# Reshaping a nanobody against an Oceanobacillus LXG protein

The surface this nanobody covers is almost entirely helical, with a small contribution from a loop, and it mixes charged, polar and hydrophobic side chains. It belongs to an LXG domain-containing protein from Oceanobacillus, and the sequence shown may be a single domain of that protein.

Target sequence: MPLSDNYKATDLALVMQEYERLFSATEKVFQMADTAQFELQGNAILEINGALENLSILNRKKKDADAVKPINEDIRRHMF

Starting nanobody: QVQLQESGGGLVQAGSSLRLACAATGSTVSKYSTGWYRQAPGKQRGMVAIIYRMGYTLYADSVKGRFTISRDNAKNTVYLQMNSLKPEDTATYYCHAERVGIGFDPDGNIDYWGQGTQVTVSS

Co-folded model of the target and the binder:
């Protein structure tokens, strides 16, 4: 359940872009292993880290948005 | 090398339904984000619906609740079920398959377009 628990609904298209980067980078990593061609392994790792960093930023936006919720009704009652 | 073959377009009355199909050959459709785009004369091509590799779906606001995108991996085909059609849905509908490139990959972004199928909705 998922994505909307961890990300803002308005950001889900951006989240999907980072998931697609992860799929593509992971395919390349397995291709490197299958062909024993490792000269670009560092680039693949940077791509994965970049996608995860972007997802972390989008998750932080959700957490920050949740923290701004209004003060509950009990606090309002103390005002009189 | 992927080829996309669209079908299911036609002329229908408002309120009718149509089902578009996008059959892929040359590769497995589940390796791509696949979507439908439409273009009416004099307008820009616009996104209608996308199904991502993980199965998440995205819709344009104008079609939410009326259109449904789906993928059948056994038939290597992506469908667009279009219900409650309106004259404003009249357009050429294009299938698009995409794999997002990574920055160091010499292939870059890879995408393919179908030839388009006409949908005409009369009032």
């Amino acid at each position: 359940m998922p994505l909307s628990d961890n990300y803002k609904a308005t950001d889900l298209a951006l989240v999907m872009q980072e998931y697609e980067r992860l799929f593509s980078a992971t395919e390349k990593v397995f291709q490197m292993a299958d062909t024993a061609q490792f000269e670009l392994q560092g680039n693949a790792i940077l791509e994965i880290n970049g996608a995860l960093e972007n997802l972390s930023i989008l998750n932080r936006k959700k957490k920050d948005a949740d923290a701004v919720k209004p003060i509950n009704e009990d606090i309002r009652r103390h005002m009189f | 090398q992927v080829q996309l073959q669209e079908s299911g377009g036609g002329l229908v009355q408002a309120g009718s339904s149509l089902r578009l199909a996008c059959a892929a050959t040359g590769s497995t459709v589940s390796k791509y984000s696949t979507g439908w785009y439409r273009q009416a004369p004099g307008k820009q091509r616009g996104m209608v619906a996308i199904i991502y590799r993980m199965g998440y779906t995205l819709y344009a606001d104008s079609v939410k609740g009326r259109f449904t995108i789906s993928r059948d991996n056994a038939k290597n085909t992506v469908y667009l079920q279009m219900n409650s059609l309106k004259p404003e849905d009249t357009a050429t509908y294009y299938c698009h398959a995409e794999r997002v490139g990574i920055g160091f990959d010499p292939d870059g972004n890879i995408d393919y377009w179908g030839q388009g199928t006409q949908v005409t909705v009369s009032s």

Nothing here comes from experiment: every structure and every effect on binding is computed. Each mutant is made from, and compared with, the best design so far, called the template. Substitutions are always in the binder, and numbering runs sequentially along each chain rather than following an antibody scheme.

## CDR3 and CDR1

The starting nanobody has no reliable modelled position on the target, so its CDR3 residue G103 has no assignable contacts. What does G103->E do?

Prediction: The mutant ranks worse, and the starting design remains the template. Its placement is also uncertain, so contacts cannot explain the difference.

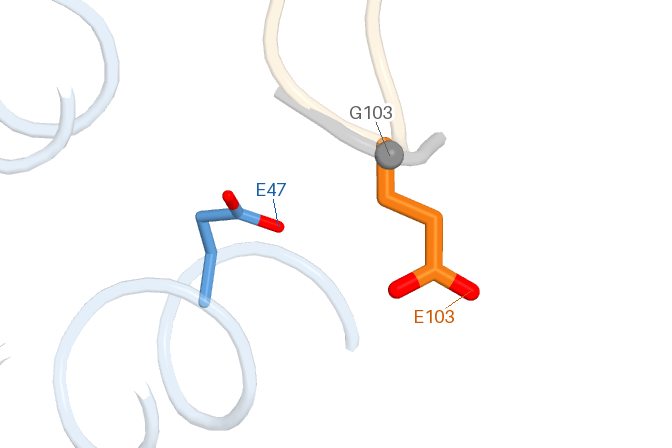
G103->E is shown with target E47, with the old side chain gray, the new one orange and target residues blue, as in all the close-ups. Throughout, dashed lines are the polar contacts of just the one model drawn; a bond that most other predictions lack is treated as absent in the text.

Like G103, S33 in CDR1 has no defined partner in the starting design. How does S33->A + G103->P compare?

Prediction: It ranks better and becomes the template. The nanobody now takes up a definite position, with P103 resting against target E47 and making a backbone hydrogen bond to target N43, while A33 grazes target E20. Proline may restrict CDR3 to a useful shape, but the two substitutions arrive together and neither can take the credit alone.

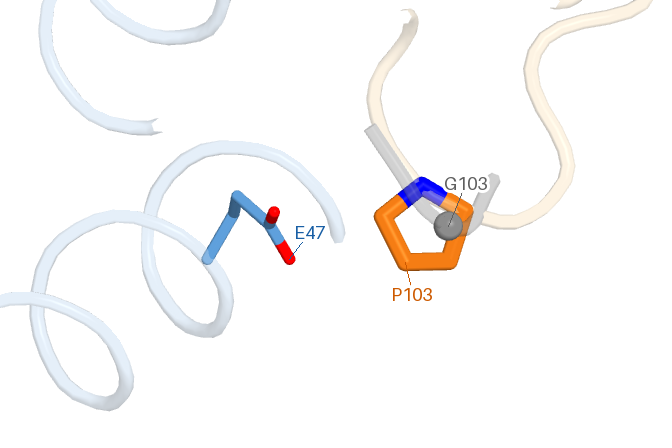
G103->P is shown with target E47.

In CDR3, R99 lies against target E27 and forms a salt bridge with it, while F104 only brushes target L40 and N43. What follows from R99->S + F104->W?

Prediction: Predicted binding is weaker, and the mutant cannot be placed with confidence. Serine gives up both the reach and the charge of arginine, and tryptophan needs more room than phenylalanine. Either could be responsible, and neither is kept.

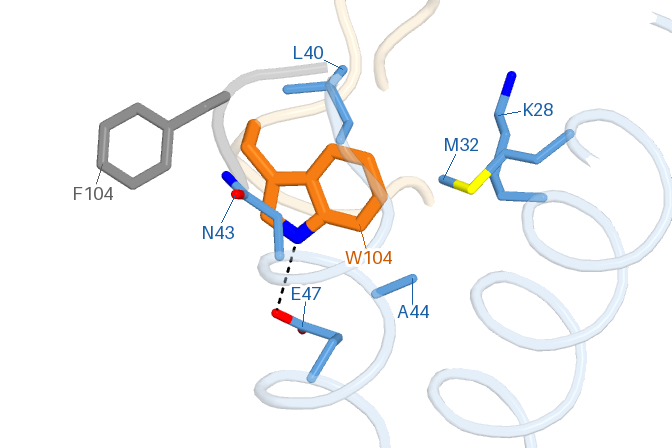
F104->W is shown among target K28, M32, L40, N43, A44 and E47.

## CDR2 and the helix around target M16 and E20

Binder Y52 sits against target M16 and E20, and binder R99 pairs with target E27. How does Y52->N + R99->N fare?

Prediction: By the model, this mutant is less likely to bind, and it has no dependable pose. Each asparagine is shorter than the residue it replaces, so lost packing is a plausible cause, though the cost cannot be divided between the positions.

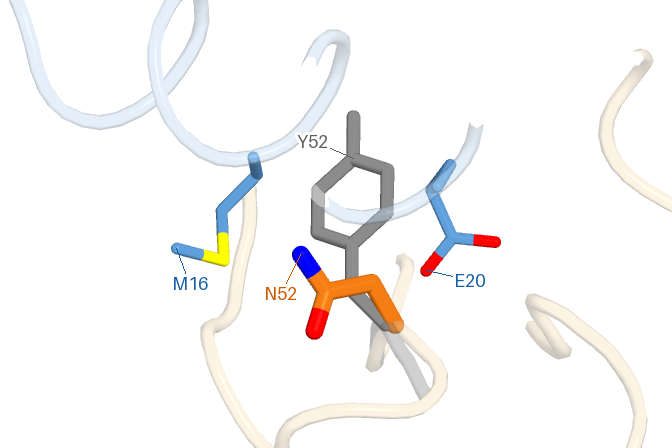
Y52->N is laid onto the template's pose beside target M16 and E20.

Further along CDR2, Y56 covers target L12 and M16, and L58 just reaches target A13. What is the effect of Y56->R + L58->Q?

Prediction: The ranking falls sharply, and the binding position becomes uncertain. A charged arginine is probably a poor substitute for an aromatic ring against leucine and methionine. The loss of L58 may also matter, despite its light contact.

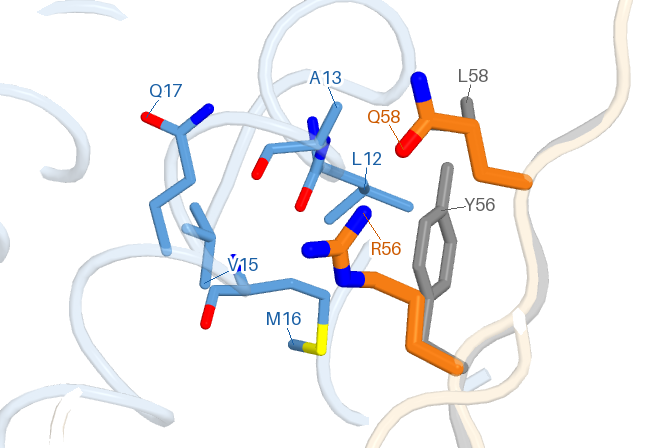
Y56->R + L58->Q is overlaid on the template's pose with target L12, A13, V15, M16 and Q17.

Binder R53 forms salt bridges with target E20 and E27 and packs against target E20 and F23. It also hydrogen bonds to target S24 and, through backbone atoms on either side, to E20. What happens with R53->N?

Prediction: Predicted binding is far weaker, with no well-defined complex. This single substitution shows that the design depends on R53. Asparagine can make hydrogen bonds, but it presumably lacks the length and positive charge needed to link glutamates about two helical turns apart.

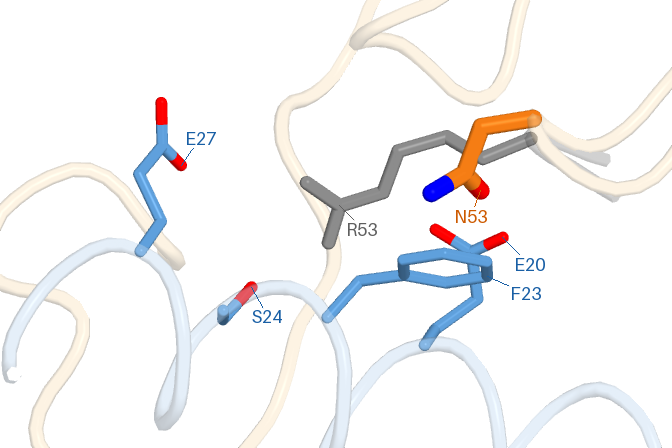
R53->N is laid onto the template's pose with target E20, F23, S24 and E27.

## CDR3 near target K28, and the flanks of CDR2

Binder D105 makes a salt bridge with target K28 and leans on L40 in the target's loop. Where does D105->W rank?

Prediction: It ranks about level with the template and is not adopted. W105 spreads across target K28, M32, L40, N43 and A44. However, the salt bridge disappears, and binder I102 loses its contacts with target L40, N43 and A44. The new packing seems to replace existing interactions, with no net gain.

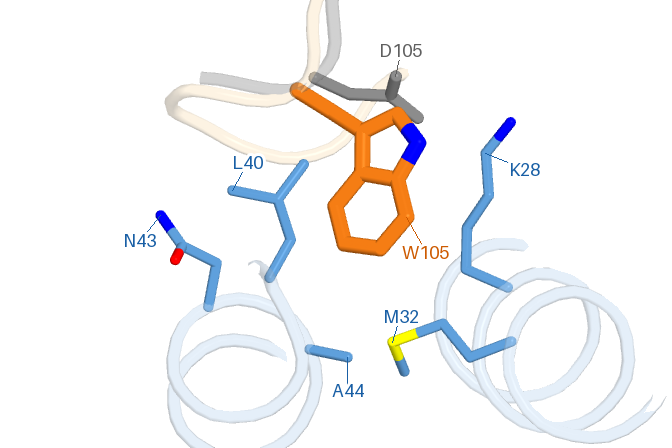
D105->W is shown with target K28, M32, L40, N43 and A44.

The template still has L58 at the edge of target A13, and D105 against target K28 and L40. What does L58->K + D105->G do?

Prediction: The model finds binding much less likely and offers no trustworthy pose. The missing salt bridge is unlikely to be the whole reason, since D105->W loses it too. Glycine may loosen the loop while supplying no replacement packing, or lysine may be unsuitable at position 58.

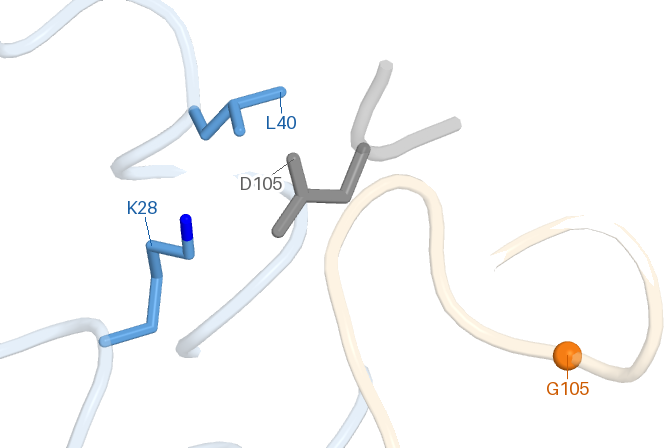
D105->G is overlaid on the template's pose beside target K28 and L40.

The ring of binder Y52 lies on target M16 and E20. How does Y52->D compare with the template?

Prediction: It ranks far worse, and its position on the target is unresolved. Aspartate removes the ring and would bring a negative charge close to target E20, so lost packing and repulsion are both likely contributors.

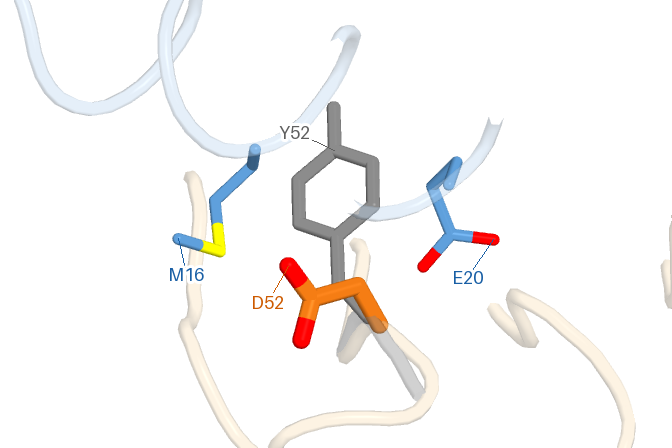
Y52->D is laid onto the template's pose with target M16 and E20.

## CDR3 between target S24 and E47

Binder I102 packs against target A25, K28, L40, N43, A44 and E47. What is the result of I102->G?

Prediction: Predicted binding is far stronger, and this mutant becomes the template, carrying A33 and P103 with it. G102 makes a backbone hydrogen bond to target E47, the backbone bond to target N43 passes from binder P103 to F104, and binder A33 settles against target E20. There are costs too: binder M54 loses contact with target L3, and binder R99 gives up its salt bridge to target E27 and ends up near the like charge of target K28.

Removing the side chain probably lets the CDR3 backbone fit the target more closely. A residue can touch a broad area and still hold its loop in a less favorable position.

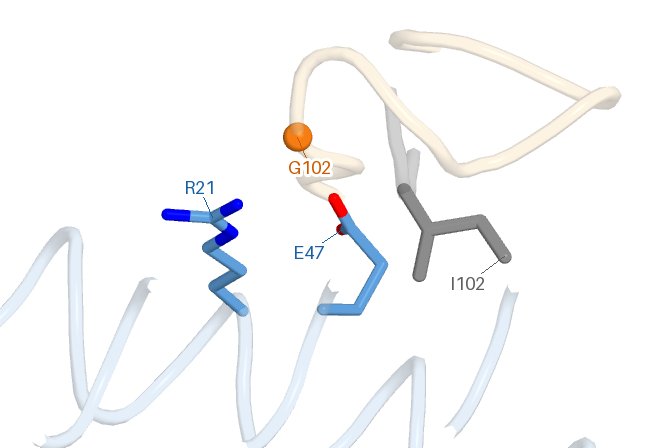
I102->G is shown with target R21 and E47, with the previous binder laid onto the new pose.

Binder D107 forms a salt bridge with target K28. What changes with D107->E?

Prediction: The mutant ranks worse, so D107 stays. E107 keeps the salt bridge and adds packing against target K28. Elsewhere, binder R99 regains its bridge to target E27, binder F104 packs against target N43, and binder D105 makes a backbone hydrogen bond to target E47, while binder A33 loses its packing on target E20. These contacts do not readily explain the decline.

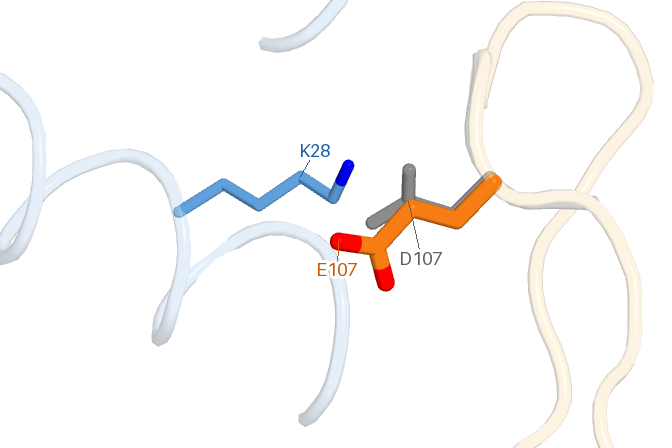
D107->E is shown with target K28.

Binder G101 makes only glancing contact with target E47. How does G101->V fare?

Prediction: It is more likely to bind, by the model, and V101 joins the template. The valine itself only skims target R21, S24 and E47, and the clearer changes are nearby. Binder R99 recovers its salt bridge with target E27 and hydrogen bonds to the backbone of target S24, while binder D105 pairs with target K28 again. Valine may act indirectly, by restraining the loop so that its neighbors line up with their partners.

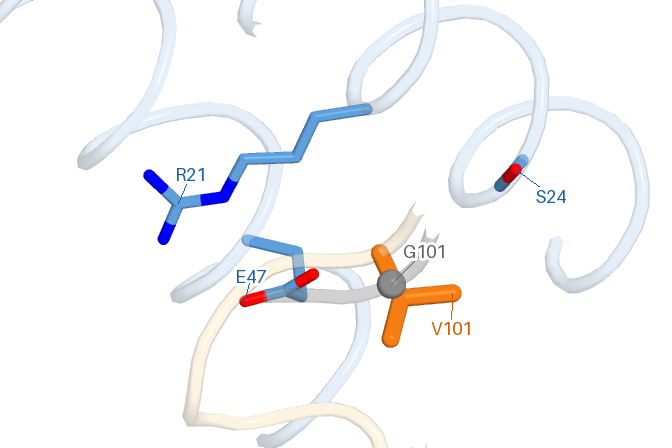
G101->V is shown with target R21, S24 and E47.

Next door, binder G102 hydrogen bonds through its backbone to target E47. What does G102->V do?

Prediction: Predicted binding weakens greatly, and no reliable pose remains. Together with the isoleucine comparison, this suggests that position 102 either has little room for a branched side chain or needs a backbone shape that glycine adopts more easily.

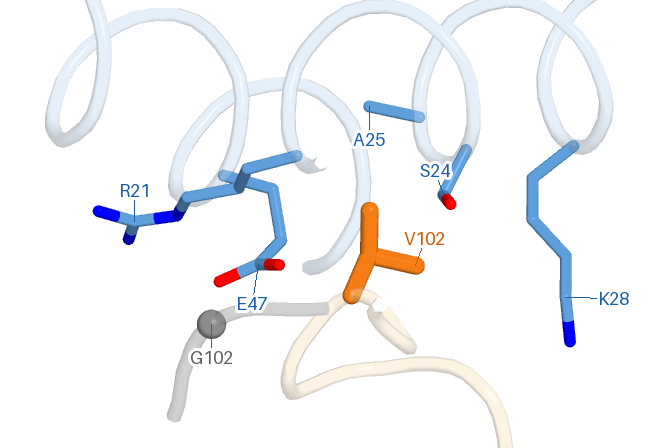
G102->V is overlaid on the template's pose among target R21, S24, A25, K28 and E47.

Binder R99 packs against target S24, bonds to its backbone and pairs with target E27, though it lies close to the positive target K28. Binder V100 rests on target E20 and makes a backbone hydrogen bond to target S24. Where does R99->F + V100->I rank?

Prediction: The ranking is essentially unchanged, and the template keeps R99 and V100. F99 lies against target S24 and K28, I100 retains the valine's contacts and reaches target Q17, and binder D105 gains packing on target K28. Added packing and relief of charge repulsion may offset the lost polar bonds. In this combination, at least, the salt bridge from position 99 is dispensable.

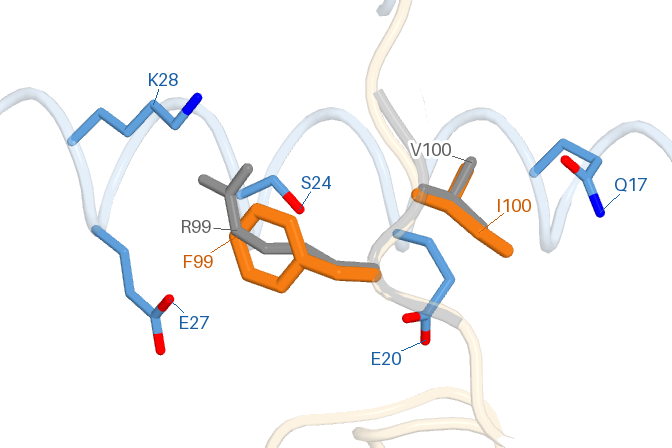
R99->F + V100->I is shown with target Q17, E20, S24, E27 and K28.

In the current template, D107 still pairs with target K28. What follows from D107->R?

Prediction: This mutant ranks far worse. R107 puts a positive charge beside target K28, and binder P106 loses its contact with target N43. Turning an attraction into a repulsion is the likely cause.

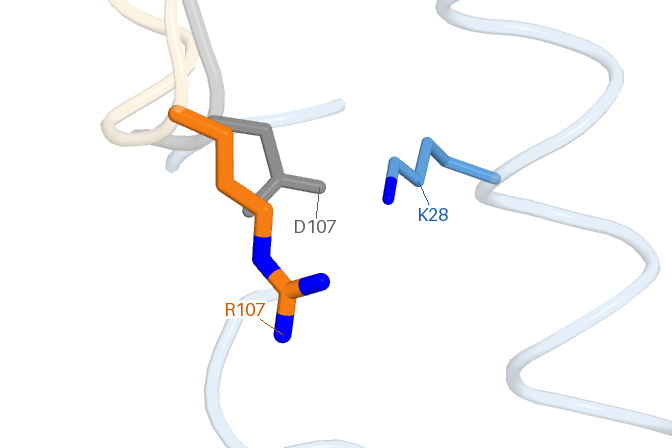
D107->R is shown with target K28.

## Ring contacts at target M16 and L40

Binder Y52 continues to pack against target M16 and E20. What is the effect of Y52->H?

Prediction: Binding becomes much less likely in the model, which cannot settle on a pose. Histidine is aromatic, but smaller and more polar than tyrosine. Taken with the asparagine and aspartate mutants, this suggests that the site favors the broad packing surface of tyrosine.

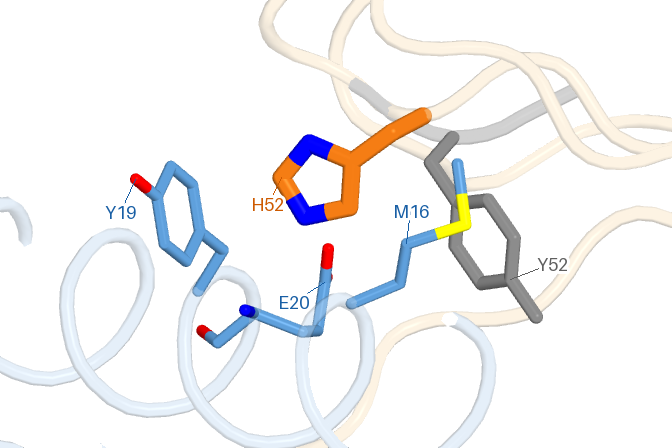
Y52->H is shown with target M16, Y19 and E20.

In CDR3, P106 nestles against target L40 and N43. How does P106->Y compare?

Prediction: Predicted binding is much weaker, so P106 is retained. Y106 keeps only a faint contact with target L40. The effect reaches CDR2, where R53 loses its salt bridge to target E20 and its hydrogen bonds to the E20 backbone and target S24. Replacing a compact, rigid proline with a bulky tyrosine may shift how the whole nanobody sits.

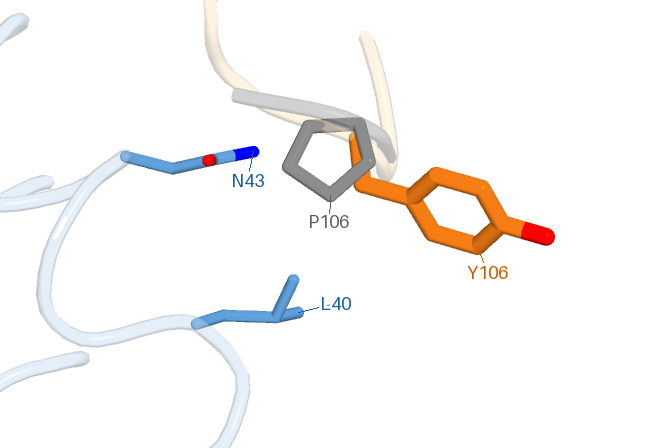
P106->Y is shown with target L40 and N43.

## The whole interface

The best design overall is S33->A + G101->V + I102->G + G103->P. It ranks far better than the starting nanobody, and its interface is predicted with confidence.

Final sequence: QVQLQESGGGLVQAGSSLRLACAATGSTVSKYATGWYRQAPGKQRGMVAIIYRMGYTLYADSVKGRFTISRDNAKNTVYLQMNSLKPEDTATYYCHAERVVGPFDPDGNIDYWGQGTQVTVSS

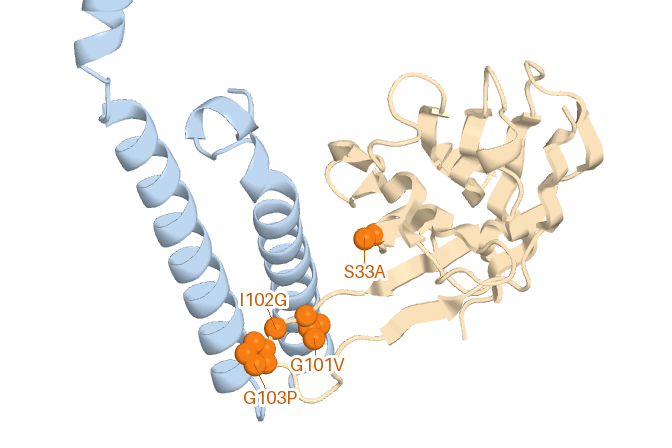
The final complex is shown with the target pale blue, the binder pale orange and the side chains that differ from the start as orange spheres.

In CDR2, the predictions favor large side chains that match the chemistry of the helical surface. Binder Y52, M54 and Y56 together cover target L3, L12, M16, Y19 and F23, while the long, positive R53 links target E20, S24 and E27. Smaller polar residues at binder positions 52 and 53 are best avoided. The case for Y56 and L58 rests on double mutants, and that for M54 on contacts alone.

In CDR3, they favor a loop shaped to present its backbone, with V100 bonding to target S24, G102 to target E47, and F104 to target N43 and E47. That means valine at 101, glycine at 102 and proline at 106, with P103 and the CDR1 residue A33 supported as a pair. Target K28 is best met by aspartate at binder position 107, where glutamate ranks worse and arginine far worse.

Binder positions 99, 100 and 105 accept certain bulky hydrophobic replacements, though without predicted gain. Overall, the predictions favor preserving the CDR2 contacts and the close fit of CDR3, and avoiding a branched side chain at 102, a bulky ring at 106 or a positive charge at 107.